Designing a minibinder against a PilT domain protein

The target is a PilT protein domain protein from Thermoproteota, and the sequence used here may represent just one domain of it.

Target sequence: MSRRGLRLLLDTSFLLPVLGFETSQRVMRALPRLAGHELYYSEISLLEALWKIVKVLRGRPAGDIQRVVEGVQAIRDSMSHAPMTAEAVEQAIRMYMMGHRDMVDNLLYSIALANNLTLLTIDDSLVEFIRRHKLPEEHITTPEEL

Starting minibinder, 63 residues: MTKSEKALFNMVYGYIVREIEKAKEKGEDPSELRERLEELKEAYESESDDIEEAFEKAIEAVQ

The predicted pose of the binder on its target:
Amino acid sequence: MSRRGLRLLLDTSFLLPVLGFETSQRVMRALPRLAGHELYYSEISLLEALWKIVKVLRGRPAGDIQRVVEGVQAIRDSMSHAPMTAEAVEQAIRMYMMGHRDMVDNLLYSIALANNLTLLTIDDSLVEFIRRHKLPEEHITTPEEL
Amino acid sequence: MTKSEKALFNMVYGYIVREIEKAKEKGEDPSELRERLEELKEAYESESDDIEEAFEKAIEAVQ
Repeated sequence: MSRRGLRLLLDTSFLLPVLGFETSQRVMRALPRLAGHELYYSEISLLEALWKIVKVLRGRPAGDIQRVVEGVQAIRDSMSHAPMTAEAVEQAIRMYMMGHRDMVDNLLYSIALANNLTLLTIDDSLVEFIRRHKLPEEHITTPEEL
Repeated sequence: MTKSEKALFNMVYGYIVREIEKAKEKGEDPSELRERLEELKEAYESESDDIEEAFEKAIEAVQ
């Protein structure tokens, strides 16, 4: 059954197309399923995207930089901001101490939890970690579950 | 136009533009992709009540 009216915090892979960069085919197949949901972004994802982008910009035209700049503005104009709260920081640290060493994923999930959002992710290892440790599953989903 | 629809437009538009660029770099004909891009842009700019259907049609064309 498809889920309706979620408030989705998008992981980094979903933001890359707006910035003019390739993303996984799994993300592209999911785009029609985003219709009808409220879309949120975190500056944590923007930072992660920028690190990925600068690694591939070597040898690329300066016009790609301008597209990134315009894409960030489009994200800020068309999506809602999900703030990193003190509660999210605490939860992310606890996830690290439980064994999940990817702090970007920890922060994104914890931001979703603290803001009563649902993290939309293609990271199956994060989803498995959440389930194995019995963390709230209503705050994480995959494109296939939409 | 909702914020979510604007965000989805930005994602799909950006992806199609990239696919057009890739087709041109490979020497392939981008005409079909350009047509889908123009249809998406027109549906978005006219604020069509069927905007969700227009997004689905445009995304299907690039898959």

The site is largely helical. On the target, it includes the nonpolar residues Pro17, Val18, Met28, Leu31, Pro32, Leu34, Ala35 and Met79, along with polar or charged ones such as Glu22, Gln25, Arg60, Arg67 and Ser78. The binder faces it with helices 1 and 3. All structures here are computer models, so read every effect on binding as a prediction, not a measurement.

Mutations are always in the binder. Each mutant is built from and compared with the reference, the best design up to that point, beginning with the starting sequence.

Mutant 1. E52N is predicted to be neutral. In helix 3, the binder's Glu52 rests against the target's Ala35, whereas the shorter, uncharged Asn only grazes it. Neither the charge nor this small contact seems to matter much, and the reference is unchanged.

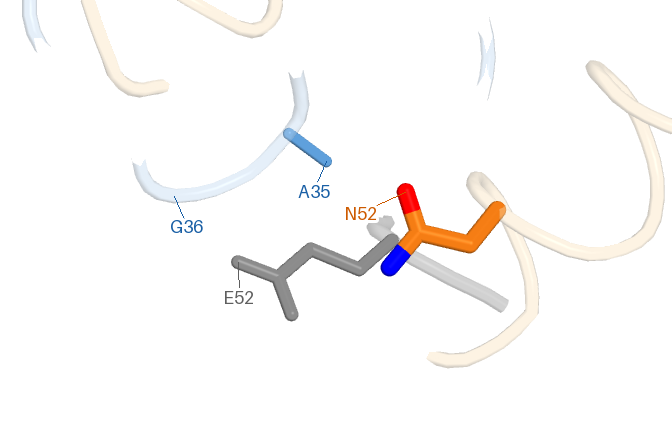
E52N beside the target's Ala35 and Gly36, with the old side chain in gray, the new one in orange and target residues in blue. These views use one predicted model apiece and draw its polar contacts as dashes; the description keeps to bonds found in a majority of the models.

Mutant 2. N10H outperforms the reference in silico. Asn10, in helix 1, hydrogen-bonds to the target's Ser78, while His instead lies against the target's Val18 and Ala74. A flat ring can cover more nonpolar surface than a small amide, which plausibly outweighs the lost bond. This mutant becomes the reference.

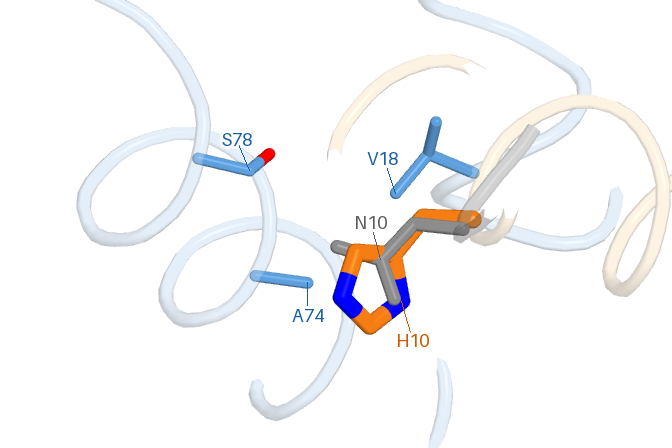
N10H with the target's Val18, Ala74 and Ser78.

Mutant 3. K3L is expected to hurt binding. Lys3, near the start of helix 1, leans on the target's Ser78. With Leu there, the complex cannot be modeled reliably, so any explanation is tentative: a flexible chain with a charged tip may suit this polar spot better than a branched hydrocarbon. Lys3 stays.

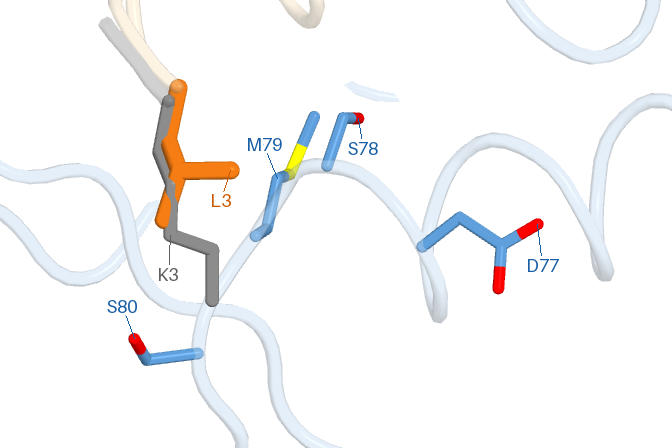
K3L near the target's Asp77, Ser78, Met79 and Ser80.

Mutant 4. E21N is computed to be unfavorable. The binder's Glu21, farther along helix 1, forms a salt bridge with the target's Arg67. Asn is shorter and uncharged, and the mutant's position on the target becomes uncertain. Loss of the charge pair is the likely cause, and Glu21 is retained.

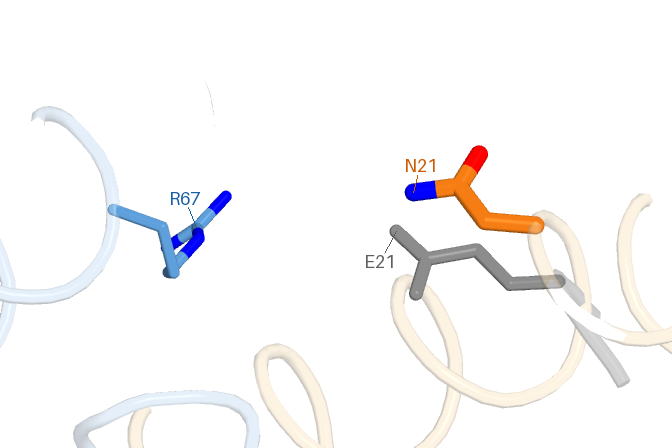
E21N opposite the target's Arg67.

Mutant 5. Together, K6Y and V62A are predicted to be severely damaging. Lys6 in helix 1 only brushes the target's Ser78, as Val62 in helix 3 does the target's Gln25. One mutation adds an aromatic ring and the other trims a side chain, and no dependable binding arrangement emerges. Such faint original contacts do not explain so large a loss, and both mutations are discarded.

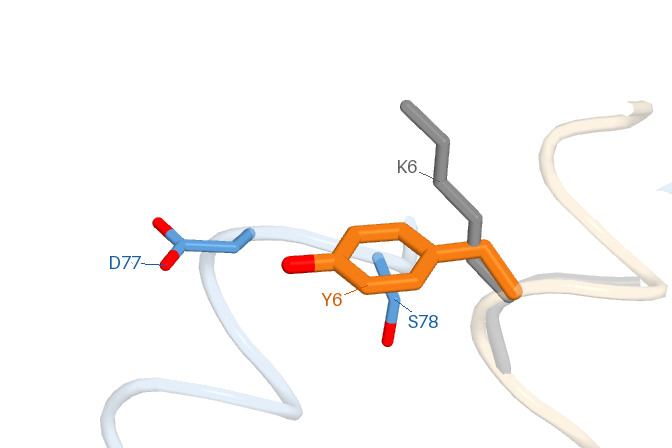
K6Y beside the target's Asp77 and Ser78.

Mutant 6. The combination of L8N, V12I and K22A, all in helix 1, underperforms in silico. In the reference, Leu8 sits against the target's Leu31, Val12 skims that same residue, and the binder's Lys22 makes a salt bridge with the target's Glu22. The mutant cannot be placed with confidence. Putting an amide against nonpolar surface or removing the charge pair could each be costly, but the effects are not separated. None is kept.

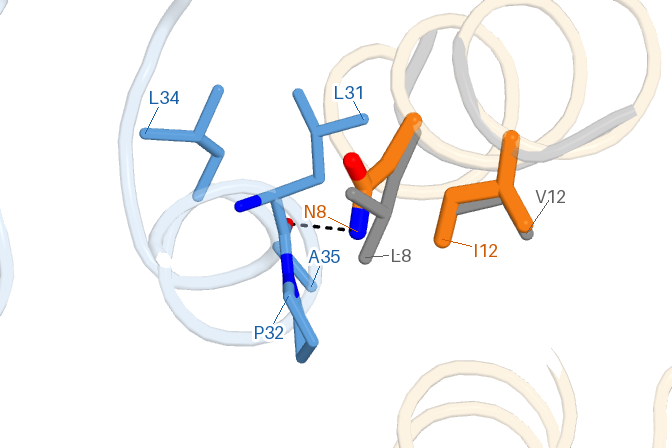
L8N and V12I with the target's Leu31, Pro32, Leu34 and Ala35.

Mutant 7. R18E with E21Q is predicted to be deleterious. The binder's Arg18, in helix 1, lies near the target's like-charged Arg60, so reversing its charge might relieve repulsion. Gln21, however, cannot keep the salt bridge to the target's Arg67, and the modeled complex is unreliable. The result resembles that of E21N and leaves the effect of R18E alone unknown. The reference stands.

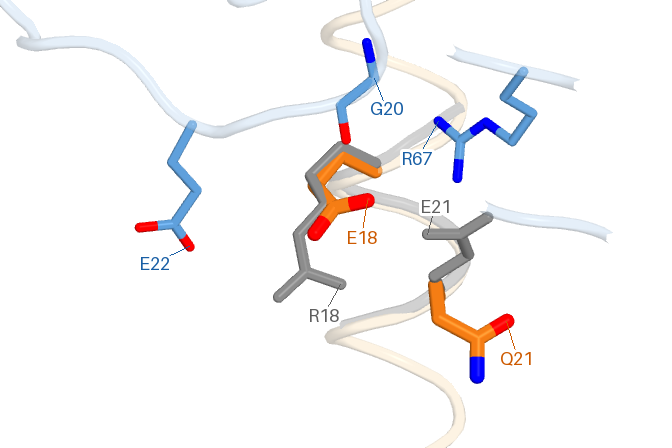
R18E and E21Q near the target's Gly20, Glu22 and Arg67.

Mutant 8. K6R, M11Q and R18F are jointly expected to hurt. Met11, in helix 1, nestles among the target's Val18, Leu31 and Leu34, while Lys6 hardly reaches the target's Ser78 and Arg18 neighbors the target's Arg60. The mutant has no trustworthy placement. A polar Gln in that hydrophobic cluster is a reasonable suspect, though the other mutations may contribute. All three are dropped.

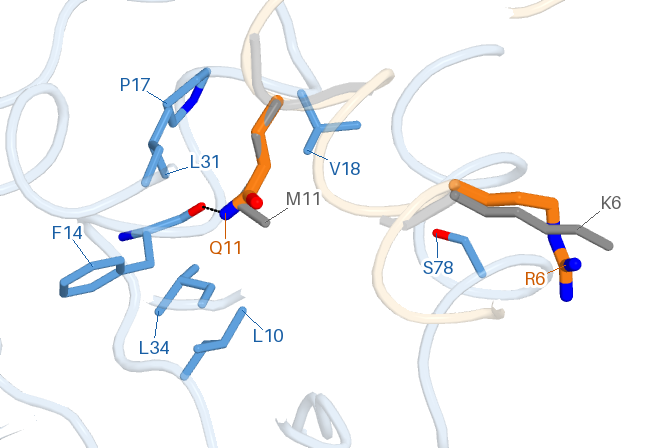
M11Q and K6R with target residues including Val18, Leu31, Leu34 and Ser78.

Mutant 9. L8I plus E19R, both in helix 1, is predicted to be highly advantageous. Where Leu8 meets only the target's Leu31, Ile reaches Leu31, Leu34 and Ala35. Glu19 has no lasting contact, whereas Arg lightly touches the target's Glu22 and Gln25. Elsewhere, the binder's Tyr15 and Glu56 gain contact with the target's Glu22 and Pro32, respectively, although Ala7 loses the target's Ser78 and Glu21 nears the target's like-charged Asp64. Fuller nonpolar packing and a positive charge near an acidic residue could both help, and neither is tested alone. This is the new reference.

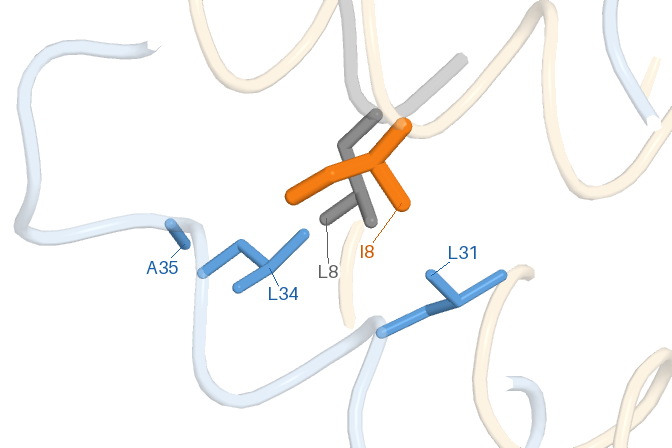
L8I against the target's Leu31, Leu34 and Ala35.

Mutant 10. With M11Q, Y15L and R19N, the design underperforms by a wide margin in silico. Gln11 hydrogen-bonds to the backbone of the target's Phe14 and touches Pro17, Val18 and Leu31, but loses Leu34. The binder's Tyr15, in helix 1, spans the target's Pro17, Glu22, Thr23 and Met28 and hydrogen-bonds to Gln25; Leu keeps only Pro17 and Met28. Asn19 makes no steady contact. A smaller footprint at position 15 and buried polarity at 11 probably outweigh the contacts gained elsewhere, and the set is rejected.

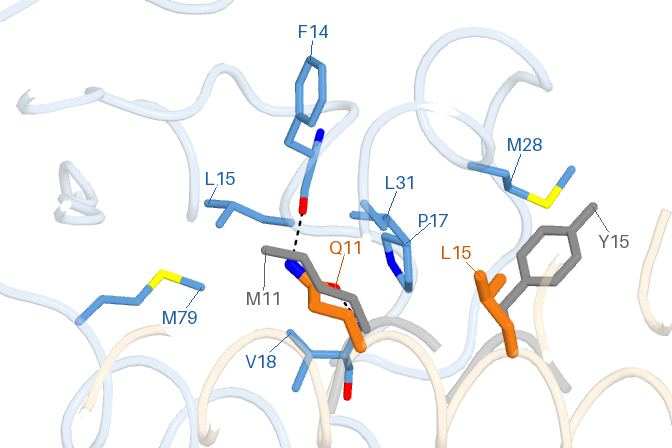
M11Q and Y15L with target residues including Phe14, Pro17, Val18, Met28 and Leu31.

Mutant 11. I59S is computed to be unfavorable. Ile59, in helix 3, covers the target's Met28 and Pro32. Ser still touches Pro32 and hydrogen-bonds to the Met28 backbone, and a few other binder residues gain contacts, but Tyr15 loses the target's Thr23. A small hydroxyl apparently cannot replace nonpolar bulk here, so Ile59 remains.

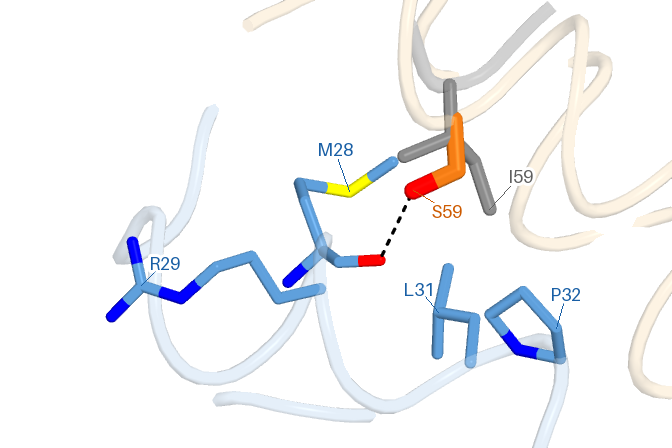
I59S beside the target's Met28, Arg29, Leu31 and Pro32.

Mutant 12. On its own, V12I is predicted to be tolerated, with no clear gain. Val and Ile both make only glancing contact with the target's Leu31. This suggests that the loss in mutant 6 comes from its other mutations, although the reference has since changed. Val12 is kept.

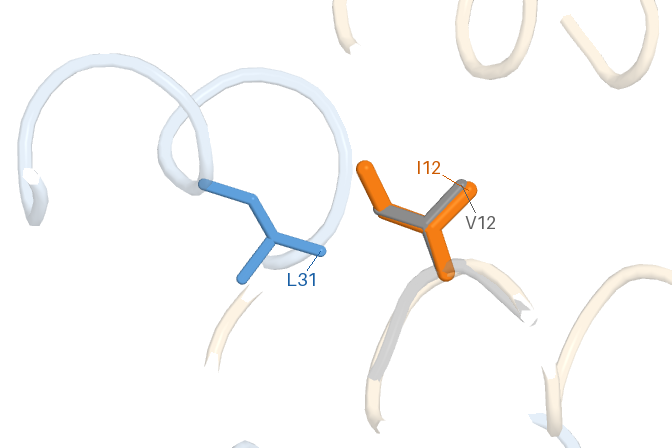
V12I next to the target's Leu31.

Mutant 13. G14F with Q63M is predicted to be damaging. Gly14, in helix 1, just meets the target's Pro17 and Gly20, whereas Phe presses on the target's Val18, Glu70 and Gly71. At the binder's C-terminus, Met63 fits more closely than Gln against the target's Gln25 and Arg29. Meanwhile, the binder's His10 loses the target's Val18, and Tyr15 loses both the target's Thr23 and its hydrogen bond to Gln25. The added bulk may displace more useful contacts, and neither mutation is adopted.

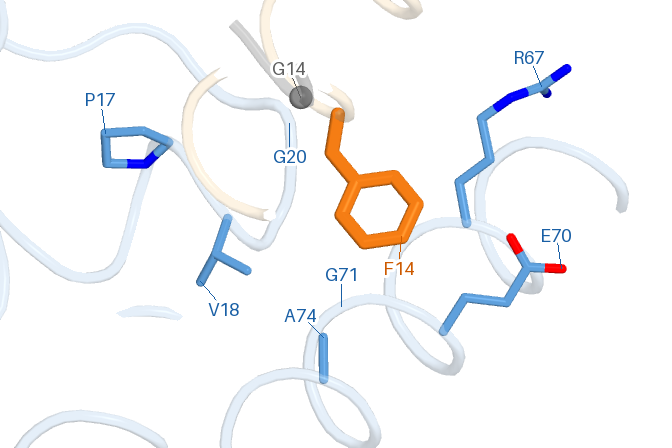
G14F among target residues including Pro17, Val18, Gly20, Glu70 and Gly71.

Mutant 14. For E25K, the predicted effect is neutral. Glu25, in helix 1, scarcely touches the target's Arg60, and Lys brings a like charge near it. Flexible side chains at the rim can probably turn toward solvent and soften the repulsion. The reference does not change.

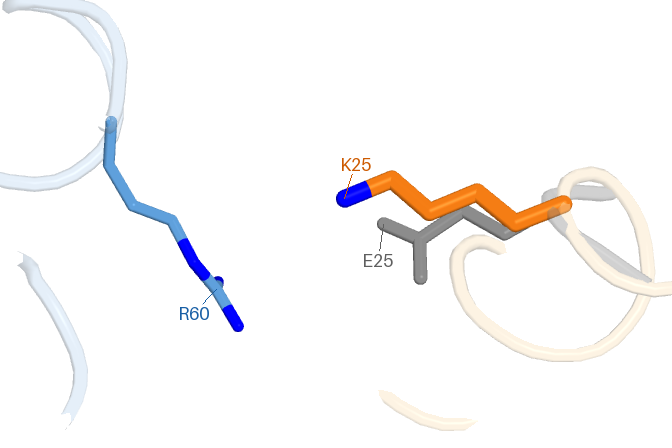
E25K near the target's Arg60.

Mutant 15. Y13R combined with V62I underperforms in silico. Neither Tyr nor Arg at position 13 of helix 1 contacts the target steadily. Val62 hydrogen-bonds through its backbone to the target's Gln25, while Ile instead packs against the target's Met28. The binder's Tyr15 also trades its Thr23 contact and Gln25 bond for hydrogen bonds to the backbone of the target's Thr23 and Ser24. This rearrangement may be the cost, though it cannot be assigned to either mutation. Both are left behind.

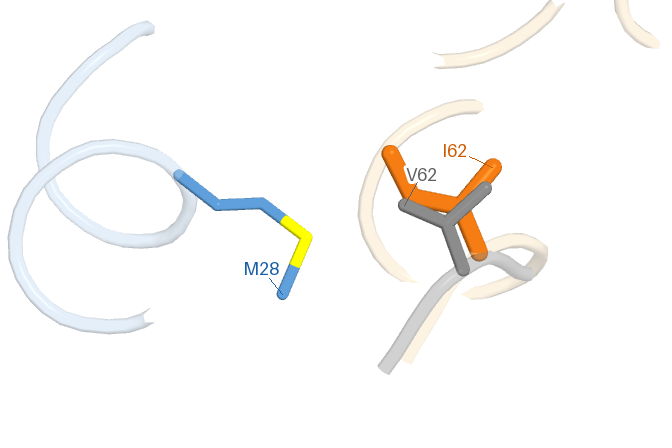
V62I beside the target's Met28.

Mutant 16. S4A, I16L and E52V together are predicted to be beneficial. Ala4, in helix 1, keeps Ser4's packing against the target's Ala35 and Leu39 but gives up a hydrogen bond to the Ala35 backbone. Position 16 has no steady contact before or after. Val52 grazes the target's Pro32 as well as the Ala35 that Glu skims. These small shifts do not clearly explain the gain, which might partly reflect Ala and Leu favoring helices more than Ser and Ile do. All three are carried forward.

Mutant 16 is compared only as a set, so none of its mutations earns individual credit.

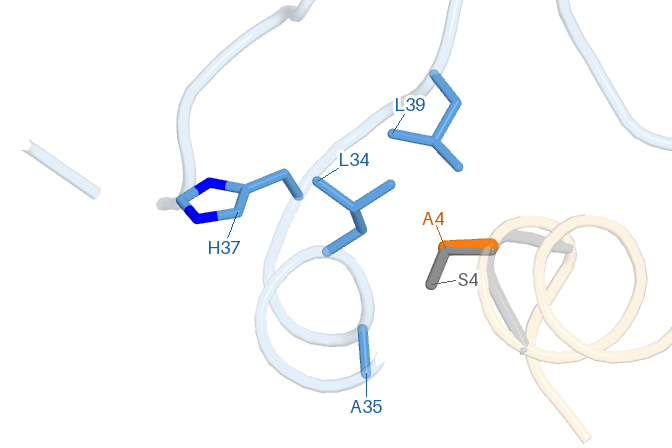
S4A with the target's Leu34, Ala35, His37 and Leu39.

The best design overall is mutant 16, which carries S4A, L8I, N10H, I16L, E19R and E52V. It far outperforms the starting design in silico, and its interface is modeled with confidence.

Final sequence: MTKAEKAIFHMVYGYLVRRIEKAKEKGEDPSELRERLEELKEAYESESDDIVEAFEKAIEAVQ

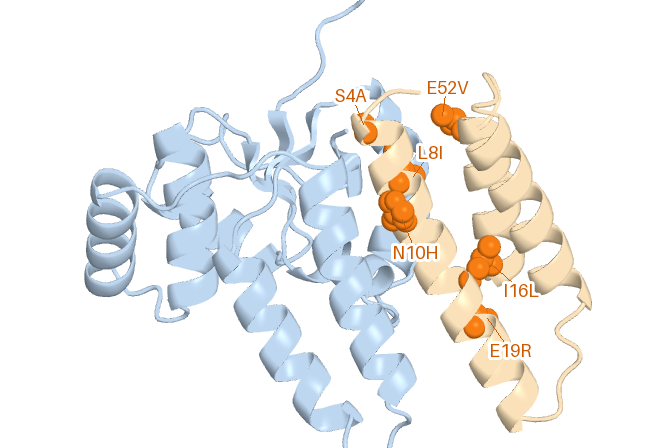
The whole final complex, with the target in pale blue, the binder in pale orange and side chains that differ from the start as orange spheres.

For this target, the predictions favor a nonpolar binder face at the center of the interface. The binder's Ile8 and Met11 cover the target's Val18, Leu31, Leu34 and Ala35, with Ile59 on the target's Met28 and Pro32. The small Ala4 and Ala7 fit against the target's Leu39 and Met79, respectively. Rings appear to suit two positions: His10 over the target's Val18 and Ala74, and Tyr15 across the target's Pro17 and Met28, with a hydrogen bond to Gln25.

Around this core, the models favor keeping the binder's Lys3 by the target's Ser78, an acidic residue at 21 for the target's Arg67, and probably a basic one at 22 for the target's Glu22. Arg19 belongs to the largest predicted gain, though only in company with Ile8. Binder positions 12, 25 and 52 accept the single substitutions tried.

The predictions argue against a small polar residue at binder position 59, Leu at 3 and a neutral residue at 21. On weaker evidence from combined mutations, they also discourage polar side chains at 8 and 11, a smaller one at 15, bulk at 14, and changes at 6 or 62. New contacts deserve caution when they come at the expense of those made by the binder's His10 and Tyr15.